Interviewer: The target is a Streptomyces peptidoglycan-binding protein: MPGETTLRKLLGTLPGRPKPAAKVVDLSKLLAAARTDPAKSGTPVSYAGARIVEDALAAEGLLAKRYVDSHFGTQTKAAYAAWQRRCGYHGADADGLPGRASLDILAKHHGFTVTA

The starting antibody Fv, numbered sequentially along each chain, is: VH: QVQLTESGPGLVAPSQSLSITCTVSGFSLTYYALHWVRQPPGKGLEWLVVIGVEGITYYNSALKSRLSISKDNSKSQVFLKMNSLQTDDTAMYYCARYEGSLYWGQGTTLTVSS VL: DIELTQSPATLSVTPGDSVSLSCRASQSVSNYLHWYQQKSHESPRLLIKYASQSVSGIPSRFSGSGSGTDFTLSINSVETEDFGMYFCQQDLNYSLTFGGGTKLEIK

Structure prediction before any mutation:
Amino acid sequence: MPGETTLRKLLGTLPGRPKPAAKVVDLSKLLAAARTDPAKSGTPVSYAGARIVEDALAAEGLLAKRYVDSHFGTQTKAAYAAWQRRCGYHGADADGLPGRASLDILAKHHGFTVTA
Amino acid sequence: QVQLTESGPGLVAPSQSLSITCTVSGFSLTYYALHWVRQPPGKGLEWLVVIGVEGITYYNSALKSRLSISKDNSKSQVFLKMNSLQTDDTAMYYCARYEGSLYWGQGTTLTVSS
Amino acid sequence: DIELTQSPATLSVTPGDSVSLSCRASQSVSNYLHWYQQKSHESPRLLIKYASQSVSGIPSRFSGSGSGTDFTLSINSVETEDFGMYFCQQDLNYSLTFGGGTKLEIK
Repeated sequence: MPGETTLRKLLGTLPGRPKPAAKVVDLSKLLAAARTDPAKSGTPVSYAGARIVEDALAAEGLLAKRYVDSHFGTQTKAAYAAWQRRCGYHGADADGLPGRASLDILAKHHGFTVTA
Repeated sequence: QVQLTESGPGLVAPSQSLSITCTVSGFSLTYYALHWVRQPPGKGLEWLVVIGVEGITYYNSALKSRLSISKDNSKSQVFLKMNSLQTDDTAMYYCARYEGSLYWGQGTTLTVSS
Repeated sequence: DIELTQSPATLSVTPGDSVSLSCRASQSVSNYLHWYQQKSHESPRLLIKYASQSVSGIPSRFSGSGSGTDFTLSINSVETEDFGMYFCQQDLNYSLTFGGGTKLEIK
């Protein structure tokens, strides 16, 4: 039985069938959110695109769904650090602040694109 | 299912080089970093090296001058090389997938003896 | 490097006893501390991750506690299959380190 990825490729080639809208994450805005968002939830959202990354981190099992709130706070930063460690970064290189290399890997797996 | 299988020469003379391969299945080296760890007989565990998803590497500083790591994502293989072997390099050598903690392979024994 | 010191080096116990194994870090590792069991001629098996999180397939008699520099693995009512080596491991930074181990043996 074909998997979801195989089926999406087939459906994407058929005439008259719309493809899902591309998701775009701006690295500069994401990084700014990661640096400035307060530790506690409930503060104003500084960059709504953080949700795309949080959805991806939740799908990887690194972020509990209740923390998918467009707020790059303490839990999201810890989840991103765990993602960096899974990619092989450690210490100062796995600090929960998004970098291009780790974000590009996440984007390839979860179907979004990264802009600066 | 996730499997990691180490393979190597078994017995090597002092001063020669070691080459060990970790062959993985059930996951992709494009998503998971891979570590090497060794254990001398009856002794503790010593971390050697990690190779990351996009090829970043970190080496145990005490062994860095003698170690190199590489991988071939298309073959699902990671390669460990160690030069200038000595008898105290005799150990079980493990590869391990990093997933927030280590998931270990079965290990392969290296004996360095004349 | 972050040094992990395990104590005691050997615990001799009777099945049914409850025991605690200590791991102390030379500096804080937050909760980046994991526990492994290694039986003779086997690879290590993960018991507890992130200091206190359970692992699927591991008996509930195993539990972990602590944060920062002081960590404990507890085994409630030791069973005969629990004898072997126990290691702590930190992965706060890229230079992963292991404790020297605690041997759990039959009295």

Where do they meet?

Designer: Mainly at the target's helix carrying R85, R86 and C87, and the following loop with Y89 and H90. Both antibody chains contact target R85, while heavy-chain CDR-H1 and CDR-H2 also reach I105 and H109 on another target helix. All structures and binding outcomes here are predicted, not measured.

Interviewer: Is the binder improved by heavy-chain A33S, V53L and G100D?

Designer: It appears so, and this becomes the best design so far. The pose shifts. Heavy-chain valine 53 lay against target C87 and I105; the longer leucine reaches W83, I105 and H109, plausibly filling a hydrophobic patch better. Heavy-chain S33 hydrogen-bonds to target R85's backbone, where alanine had a backbone bond with R86, and heavy-chain D100 grazes R85. Their separate contributions are unknown.

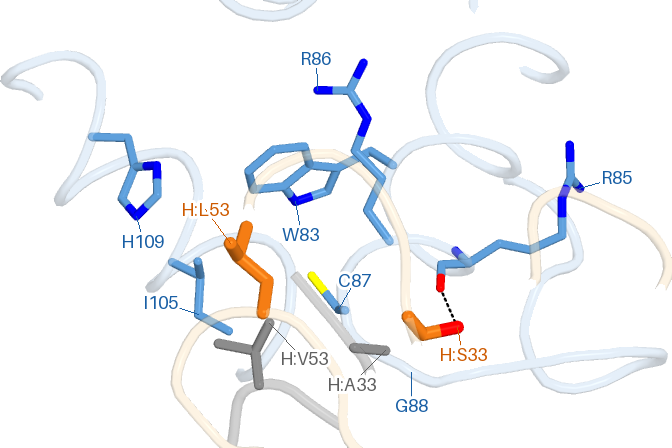
Heavy-chain V53L and A33S near target W83, R85, R86 and I105, with old side chains gray, new ones orange and target residues blue. Each close-up shows one of several predicted models, with close polar atoms joined by dashes; only those that persist from model to model count as bonds in the text.

Interviewer: Would you expect heavy-chain T30S and Y31R to destabilise the complex?

Designer: No, it is likely stabilised, so both carry forward. Heavy-chain Y31 lay against target R86. Arginine instead forms a salt bridge with target E60 and rests on H109, suggesting that its length and positive charge suit this spot. Heavy-chain S30 makes a backbone hydrogen bond to target H109, where threonine only brushed R86, and heavy-chain Y32 now engages R86.

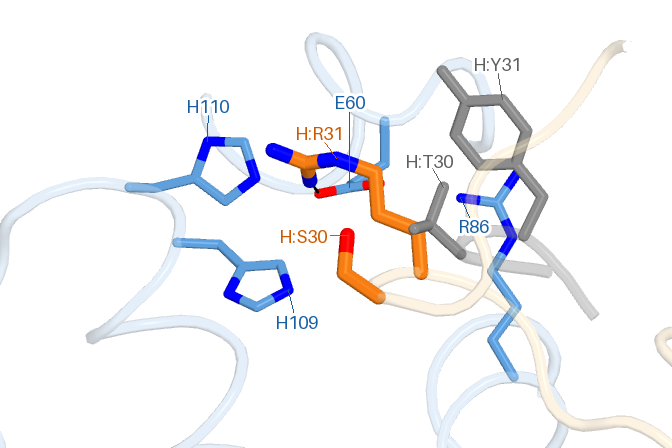
Heavy-chain Y31R and T30S with target E60, R86 and H109.

Interviewer: Weaker or stronger with heavy-chain R31Y and L53V?

Designer: Much weaker, by prediction. Both restore starting residues. Tyrosine gives up the salt bridge to target E60, and valine contacts target R86 without leucine's reach to W83 and I105. Either loss could matter.

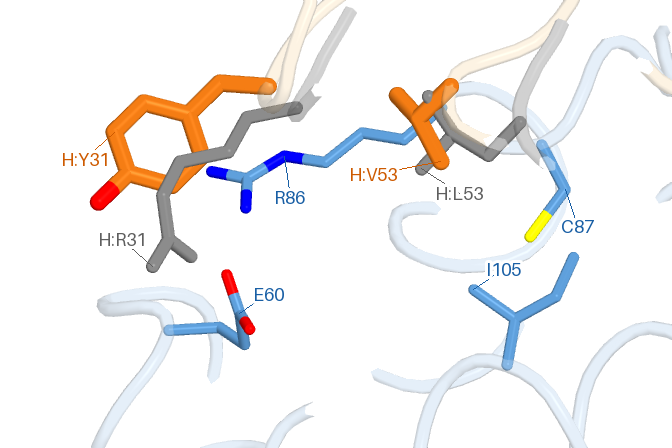
Heavy-chain L53V and R31Y near target E60, R86 and I105, with the old binder overlaid on the new pose.

Interviewer: Summarise the consequence of heavy-chain E99M and D100G with light-chain L92Y.

Designer: Reduced predicted binding. Methionine still touches target R86 but cannot form glutamate's salt bridge, and glycine removes another negative charge near target R85. Light-chain Y92 keeps the backbone bond to target A92 and adds packing there. Losing both acids beside these arginines may outweigh that gain.

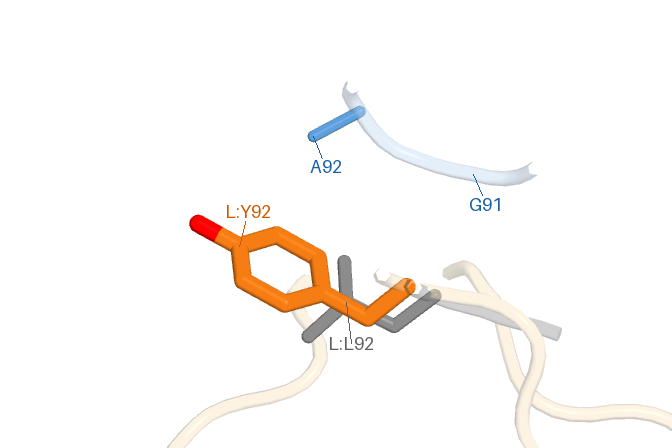
Light-chain L92Y beside target G91 and A92.

Interviewer: Do heavy-chain Y32F and Y58E with light-chain Y32W undermine the best design so far?

Designer: Yes, modelled binding weakens. Phenylalanine stays against target R86 but lacks tyrosine's hydroxyl, and the hydrogen bond disappears. Heavy-chain position 58 moves from target Y89 to H90, and the bulkier light-chain W32 meets target A78 instead of G91. No single culprit can be picked out.

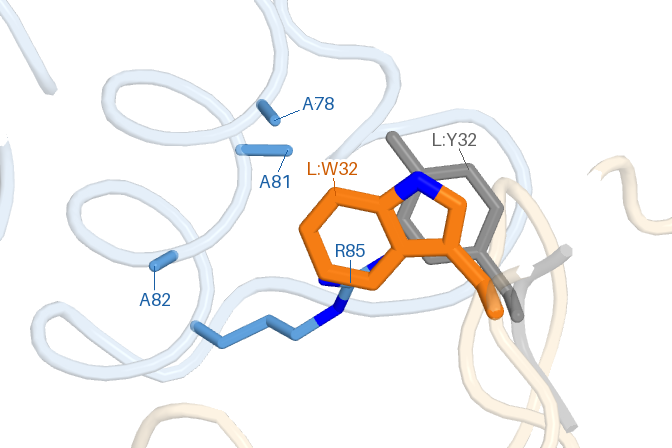
Light-chain Y32W near target A78, A82 and R85, with the old binder overlaid on the new pose.

Interviewer: True or false: the heavy-chain E99D variant binds less tightly than the best design so far.

Designer: False; it is predicted to bind more tightly, and we keep it. Glutamate had a salt bridge to target R86 and a backbone bond to R85, whereas aspartate simply nestles against R86. Heavy-chain D100 gains contact with target A82. Perhaps the shorter acid lets the loop settle, but the contacts don't fully explain the gain.

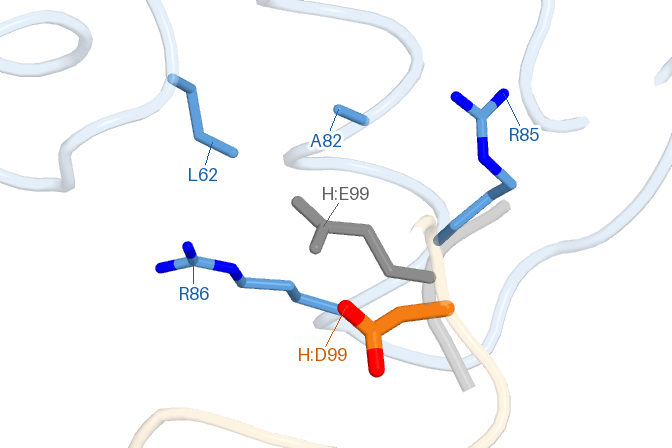
Heavy-chain E99D with target A82, R85 and R86.

Interviewer: Do heavy-chain L53G and Y58V with light-chain Y32H improve the binder?

Designer: It appears not; predicted binding worsens sharply, and no reliable pose emerges. Glycine removes the side chain that covered target W83, R86, C87 and I105, a plausible cause. However, the tyrosines near target Y89 and G91 are replaced too.

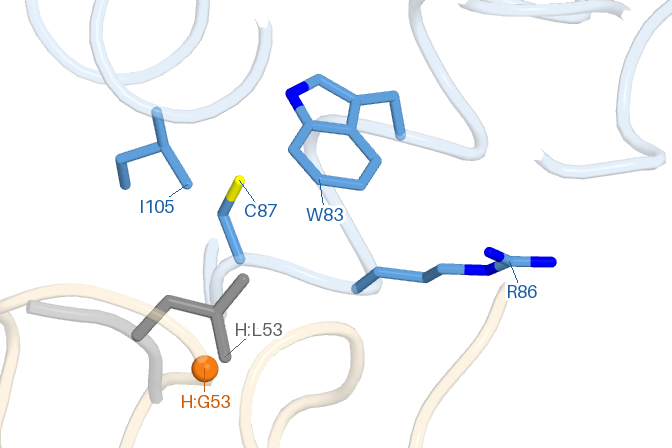
Heavy-chain L53G near target W83, C87 and I105, with the variant overlaid on the earlier pose.

Interviewer: Would you expect heavy-chain R31Y, G52V and L53P to destabilise the complex?

Designer: Yes, probably severely. The antibody cannot be placed with confidence, so only the old contacts guide us. The charged partner for target E60 goes, valine adds bulk beside target C87 and G88, and proline replaces leucine with a rigid residue lacking a backbone NH.

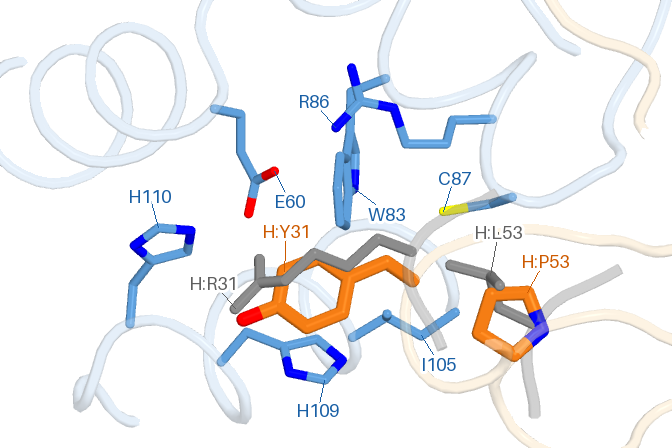
Heavy-chain R31Y and L53P with target E60, W83, C87 and I105.

Interviewer: Weaker or stronger with heavy-chain R31Y and I56K plus light-chain L92G?

Designer: Far weaker in the prediction, with the pose uncertain. Besides removing the arginine paired with target E60, this puts a charge where isoleucine covered target C87, G88 and Y89. Glycine might also loosen the light-chain backbone that bonded to target A92.

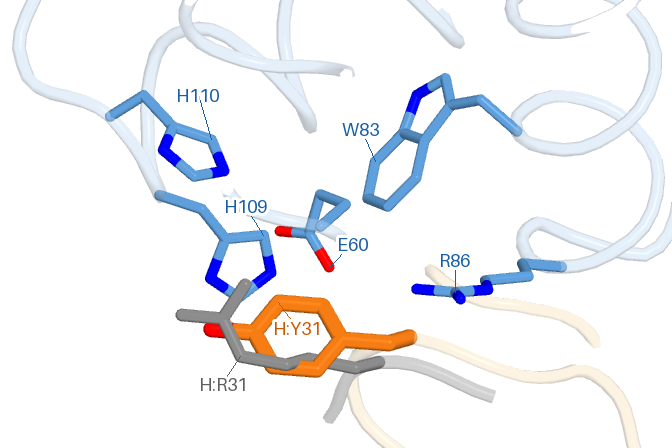
Heavy-chain R31Y near target E60, R86 and H109, with the variant overlaid on the earlier pose.

Interviewer: What do heavy-chain R31N and Y98D mean for binding?

Designer: A large predicted reduction. Asparagine hydrogen-bonds to target R86, and aspartate forms a salt bridge with R85, which tyrosine only skimmed. But the bridge to target E60 vanishes, along with heavy-chain S30's bond to H109 and heavy-chain Y32's hold on R86. New polar contacts evidently need not compensate for those displaced.

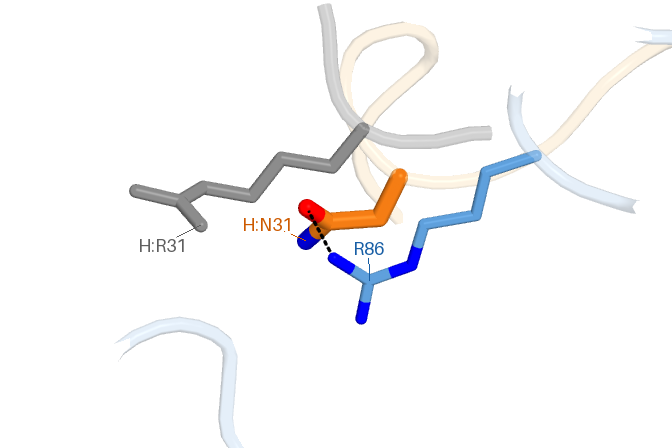
Heavy-chain R31N beside target R86, with the old binder overlaid on the new pose.

Interviewer: Does heavy-chain G52T undermine what the best design so far does well?

Designer: Yes, badly, according to the model. Like glycine, threonine hardly touches target C87 and G88, but neighbouring heavy-chain L53 loses its packing on R86 and its backbone bond with C87. I infer that a side chain here disturbs the loop's close fit.

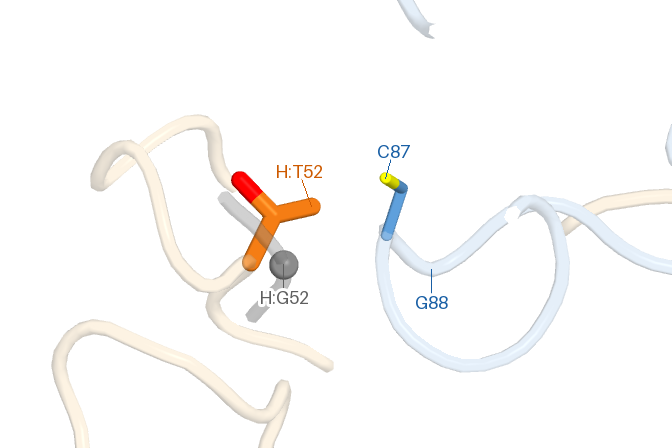
Heavy-chain G52T beside target C87 and G88.

Interviewer: True or false: light-chain L96F loosens binding.

Designer: True, and the predicted drop is large. Leucine touched target H90; phenylalanine touches both H90 and R85. Meanwhile heavy-chain S30 loses its bond to target H109, and heavy-chain Y32 and L53 lose contacts with R86. The larger ring may push the heavy chain out of register.

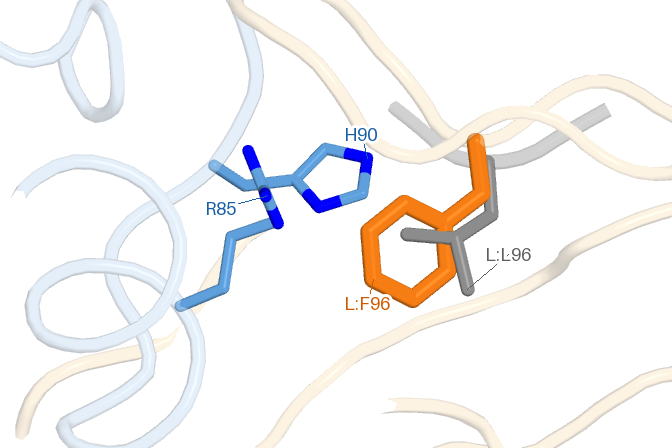
Light-chain L96F with target R85 and H90, with the old binder overlaid on the new pose.

Interviewer: Is the binder improved by light-chain N93K?

Designer: It appears so, making this the best design so far. Asparagine had a backbone hydrogen bond to target H90, while lysine has no lasting target contact. The benefit seems indirect: heavy-chain Y98 now bonds to target H90, and heavy-chain S33 to the backbone of C87 and G88.

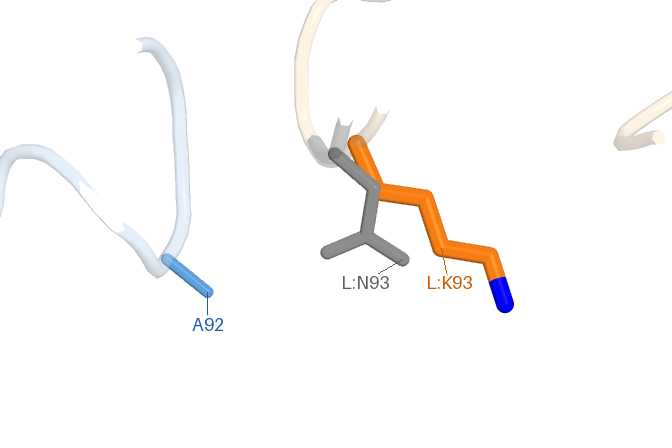
Light-chain N93K near target A92.

Interviewer: Would you expect heavy-chain G52Y to destabilise the complex?

Designer: Yes, it is likely much less stable. Tyrosine lies against target G88 and Y89, more contact than glycine offered. Yet heavy-chain L53 loses target R86, heavy-chain I56 loses C87, and heavy-chain E54 loses its salt bridge to K108. As with threonine, added bulk seems to dislodge the neighbours.

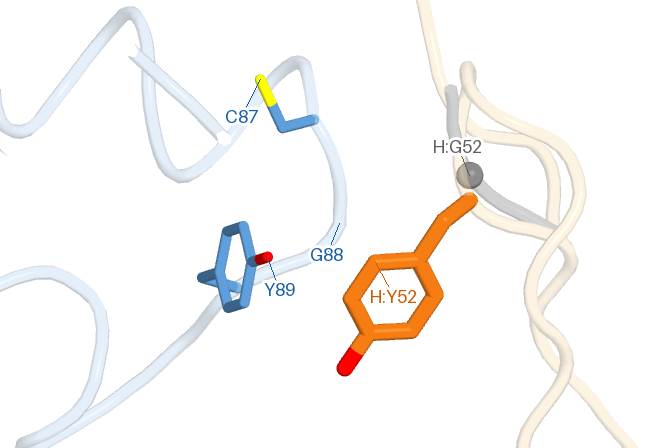
Heavy-chain G52Y with target C87, G88 and Y89.

Interviewer: Weaker or stronger with heavy-chain L53A?

Designer: Predicted to be much weaker, and this variant isolates the leucine. Alanine only grazes target R86 and C87, leaving W83 and I105 out of reach. Heavy-chain S33 also loses its bonds to the target backbone from R86 to G88. Leucine probably both fills the patch and steadies nearby hydrogen bonds.

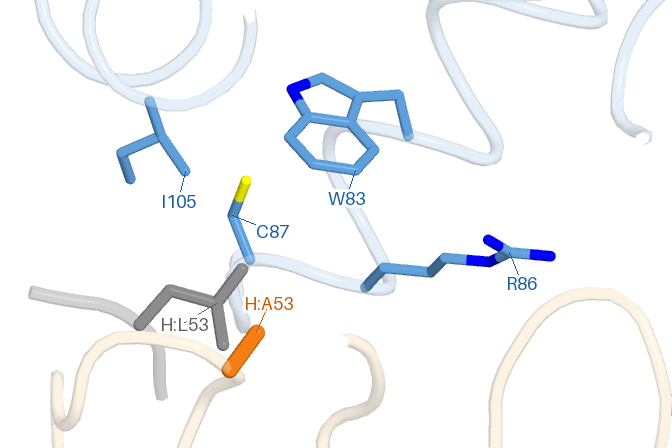
Heavy-chain L53A with target W83, R86, C87 and I105.

Interviewer: Summarise the effect of heavy-chain S30T and E54R with light-chain Y94W.

Designer: Greatly reduced binding is expected. Threonine loses serine's backbone bond to target H109. Arginine still touches target I105, but replaces the salt bridge to K108 with a like charge. Tryptophan rests on target Y89 and H90 without tyrosine's bond to the G88 backbone. Each could contribute.

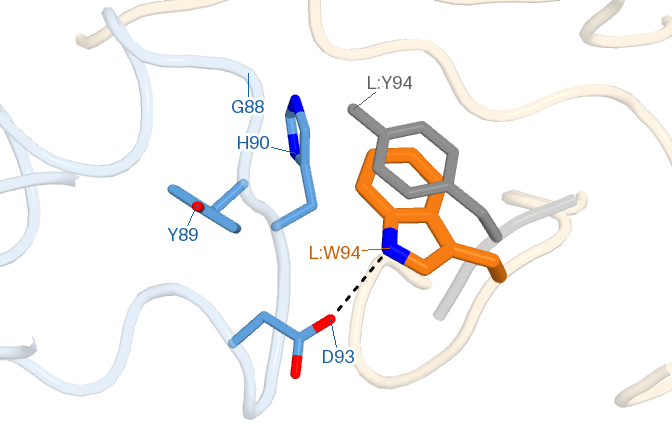
Light-chain Y94W with target G88, Y89 and H90.

Interviewer: Does heavy-chain D99W undermine the best design so far?

Designer: Yes, computed binding falls. Aspartate sat against target R85 and R86; tryptophan keeps only R86. Despite gains elsewhere, heavy-chain Y32 loses target R86 and heavy-chain S30 loses H109. A small acid seems to fit here better than a large neutral ring.

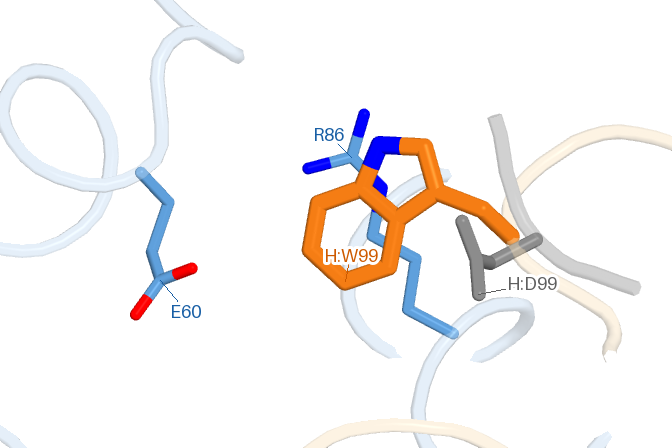
Heavy-chain D99W near target E60 and R86, with the old binder overlaid on the new pose.

Interviewer: Which design comes out best overall?

Designer: The one with heavy-chain T30S, Y31R, A33S, V53L, E99D and G100D plus light-chain N93K. It is predicted to bind far better than the start, with a confidently modelled interface. Its sequence is: VH: QVQLTESGPGLVAPSQSLSITCTVSGFSLSRYSLHWVRQPPGKGLEWLVVIGLEGITYYNSALKSRLSISKDNSKSQVFLKMNSLQTDDTAMYYCARYDDSLYWGQGTTLTVSS VL: DIELTQSPATLSVTPGDSVSLSCRASQSVSNYLHWYQQKSHESPRLLIKYASQSVSGIPSRFSGSGSGTDFTLSINSVETEDFGMYFCQQDLKYSLTFGGGTKLEIK

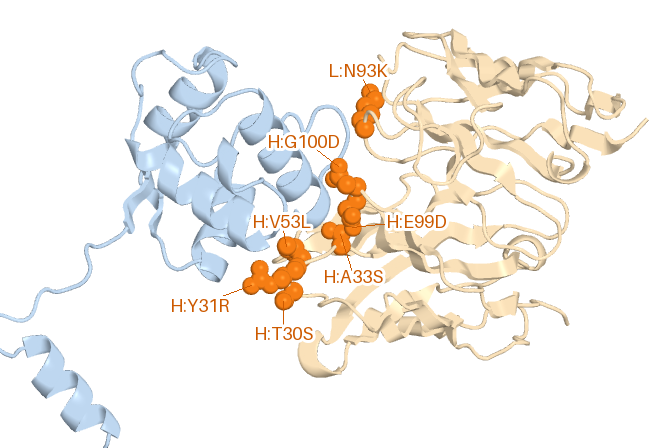
The final complex, target pale blue and binder pale orange, with side chains that differ from the start as orange spheres.

Interviewer: What does this target want from a binder?

Designer: The predictions favor leucine at heavy-chain 53, filling the patch around target W83, C87 and I105, with glycine at 52 allowing a close approach and isoleucine at 56 covering target C87 to Y89.

They favor complementary charges around that core: heavy-chain R31 for target E60, heavy-chain E54 for K108, and short acids at heavy-chain 99 and 100 beside R85 and R86. Hydrogen bonds complete the fit, from heavy-chain S30 to target H109, heavy-chain Y32 to R86, and heavy-chain S33 and light-chain Y94 to the target backbone. Light-chain 93 does better with lysine, apparently indirectly. The evidence is firmest at heavy-chain 52, 53 and 99 and light-chain 93 and 96, which change on their own.

The predictions argue against shrinking heavy-chain 53, stripping or reversing the paired charges, and adding bulk at heavy-chain 52, heavy-chain 99 or light-chain 96, where a larger side chain tends to cost its neighbours their contacts.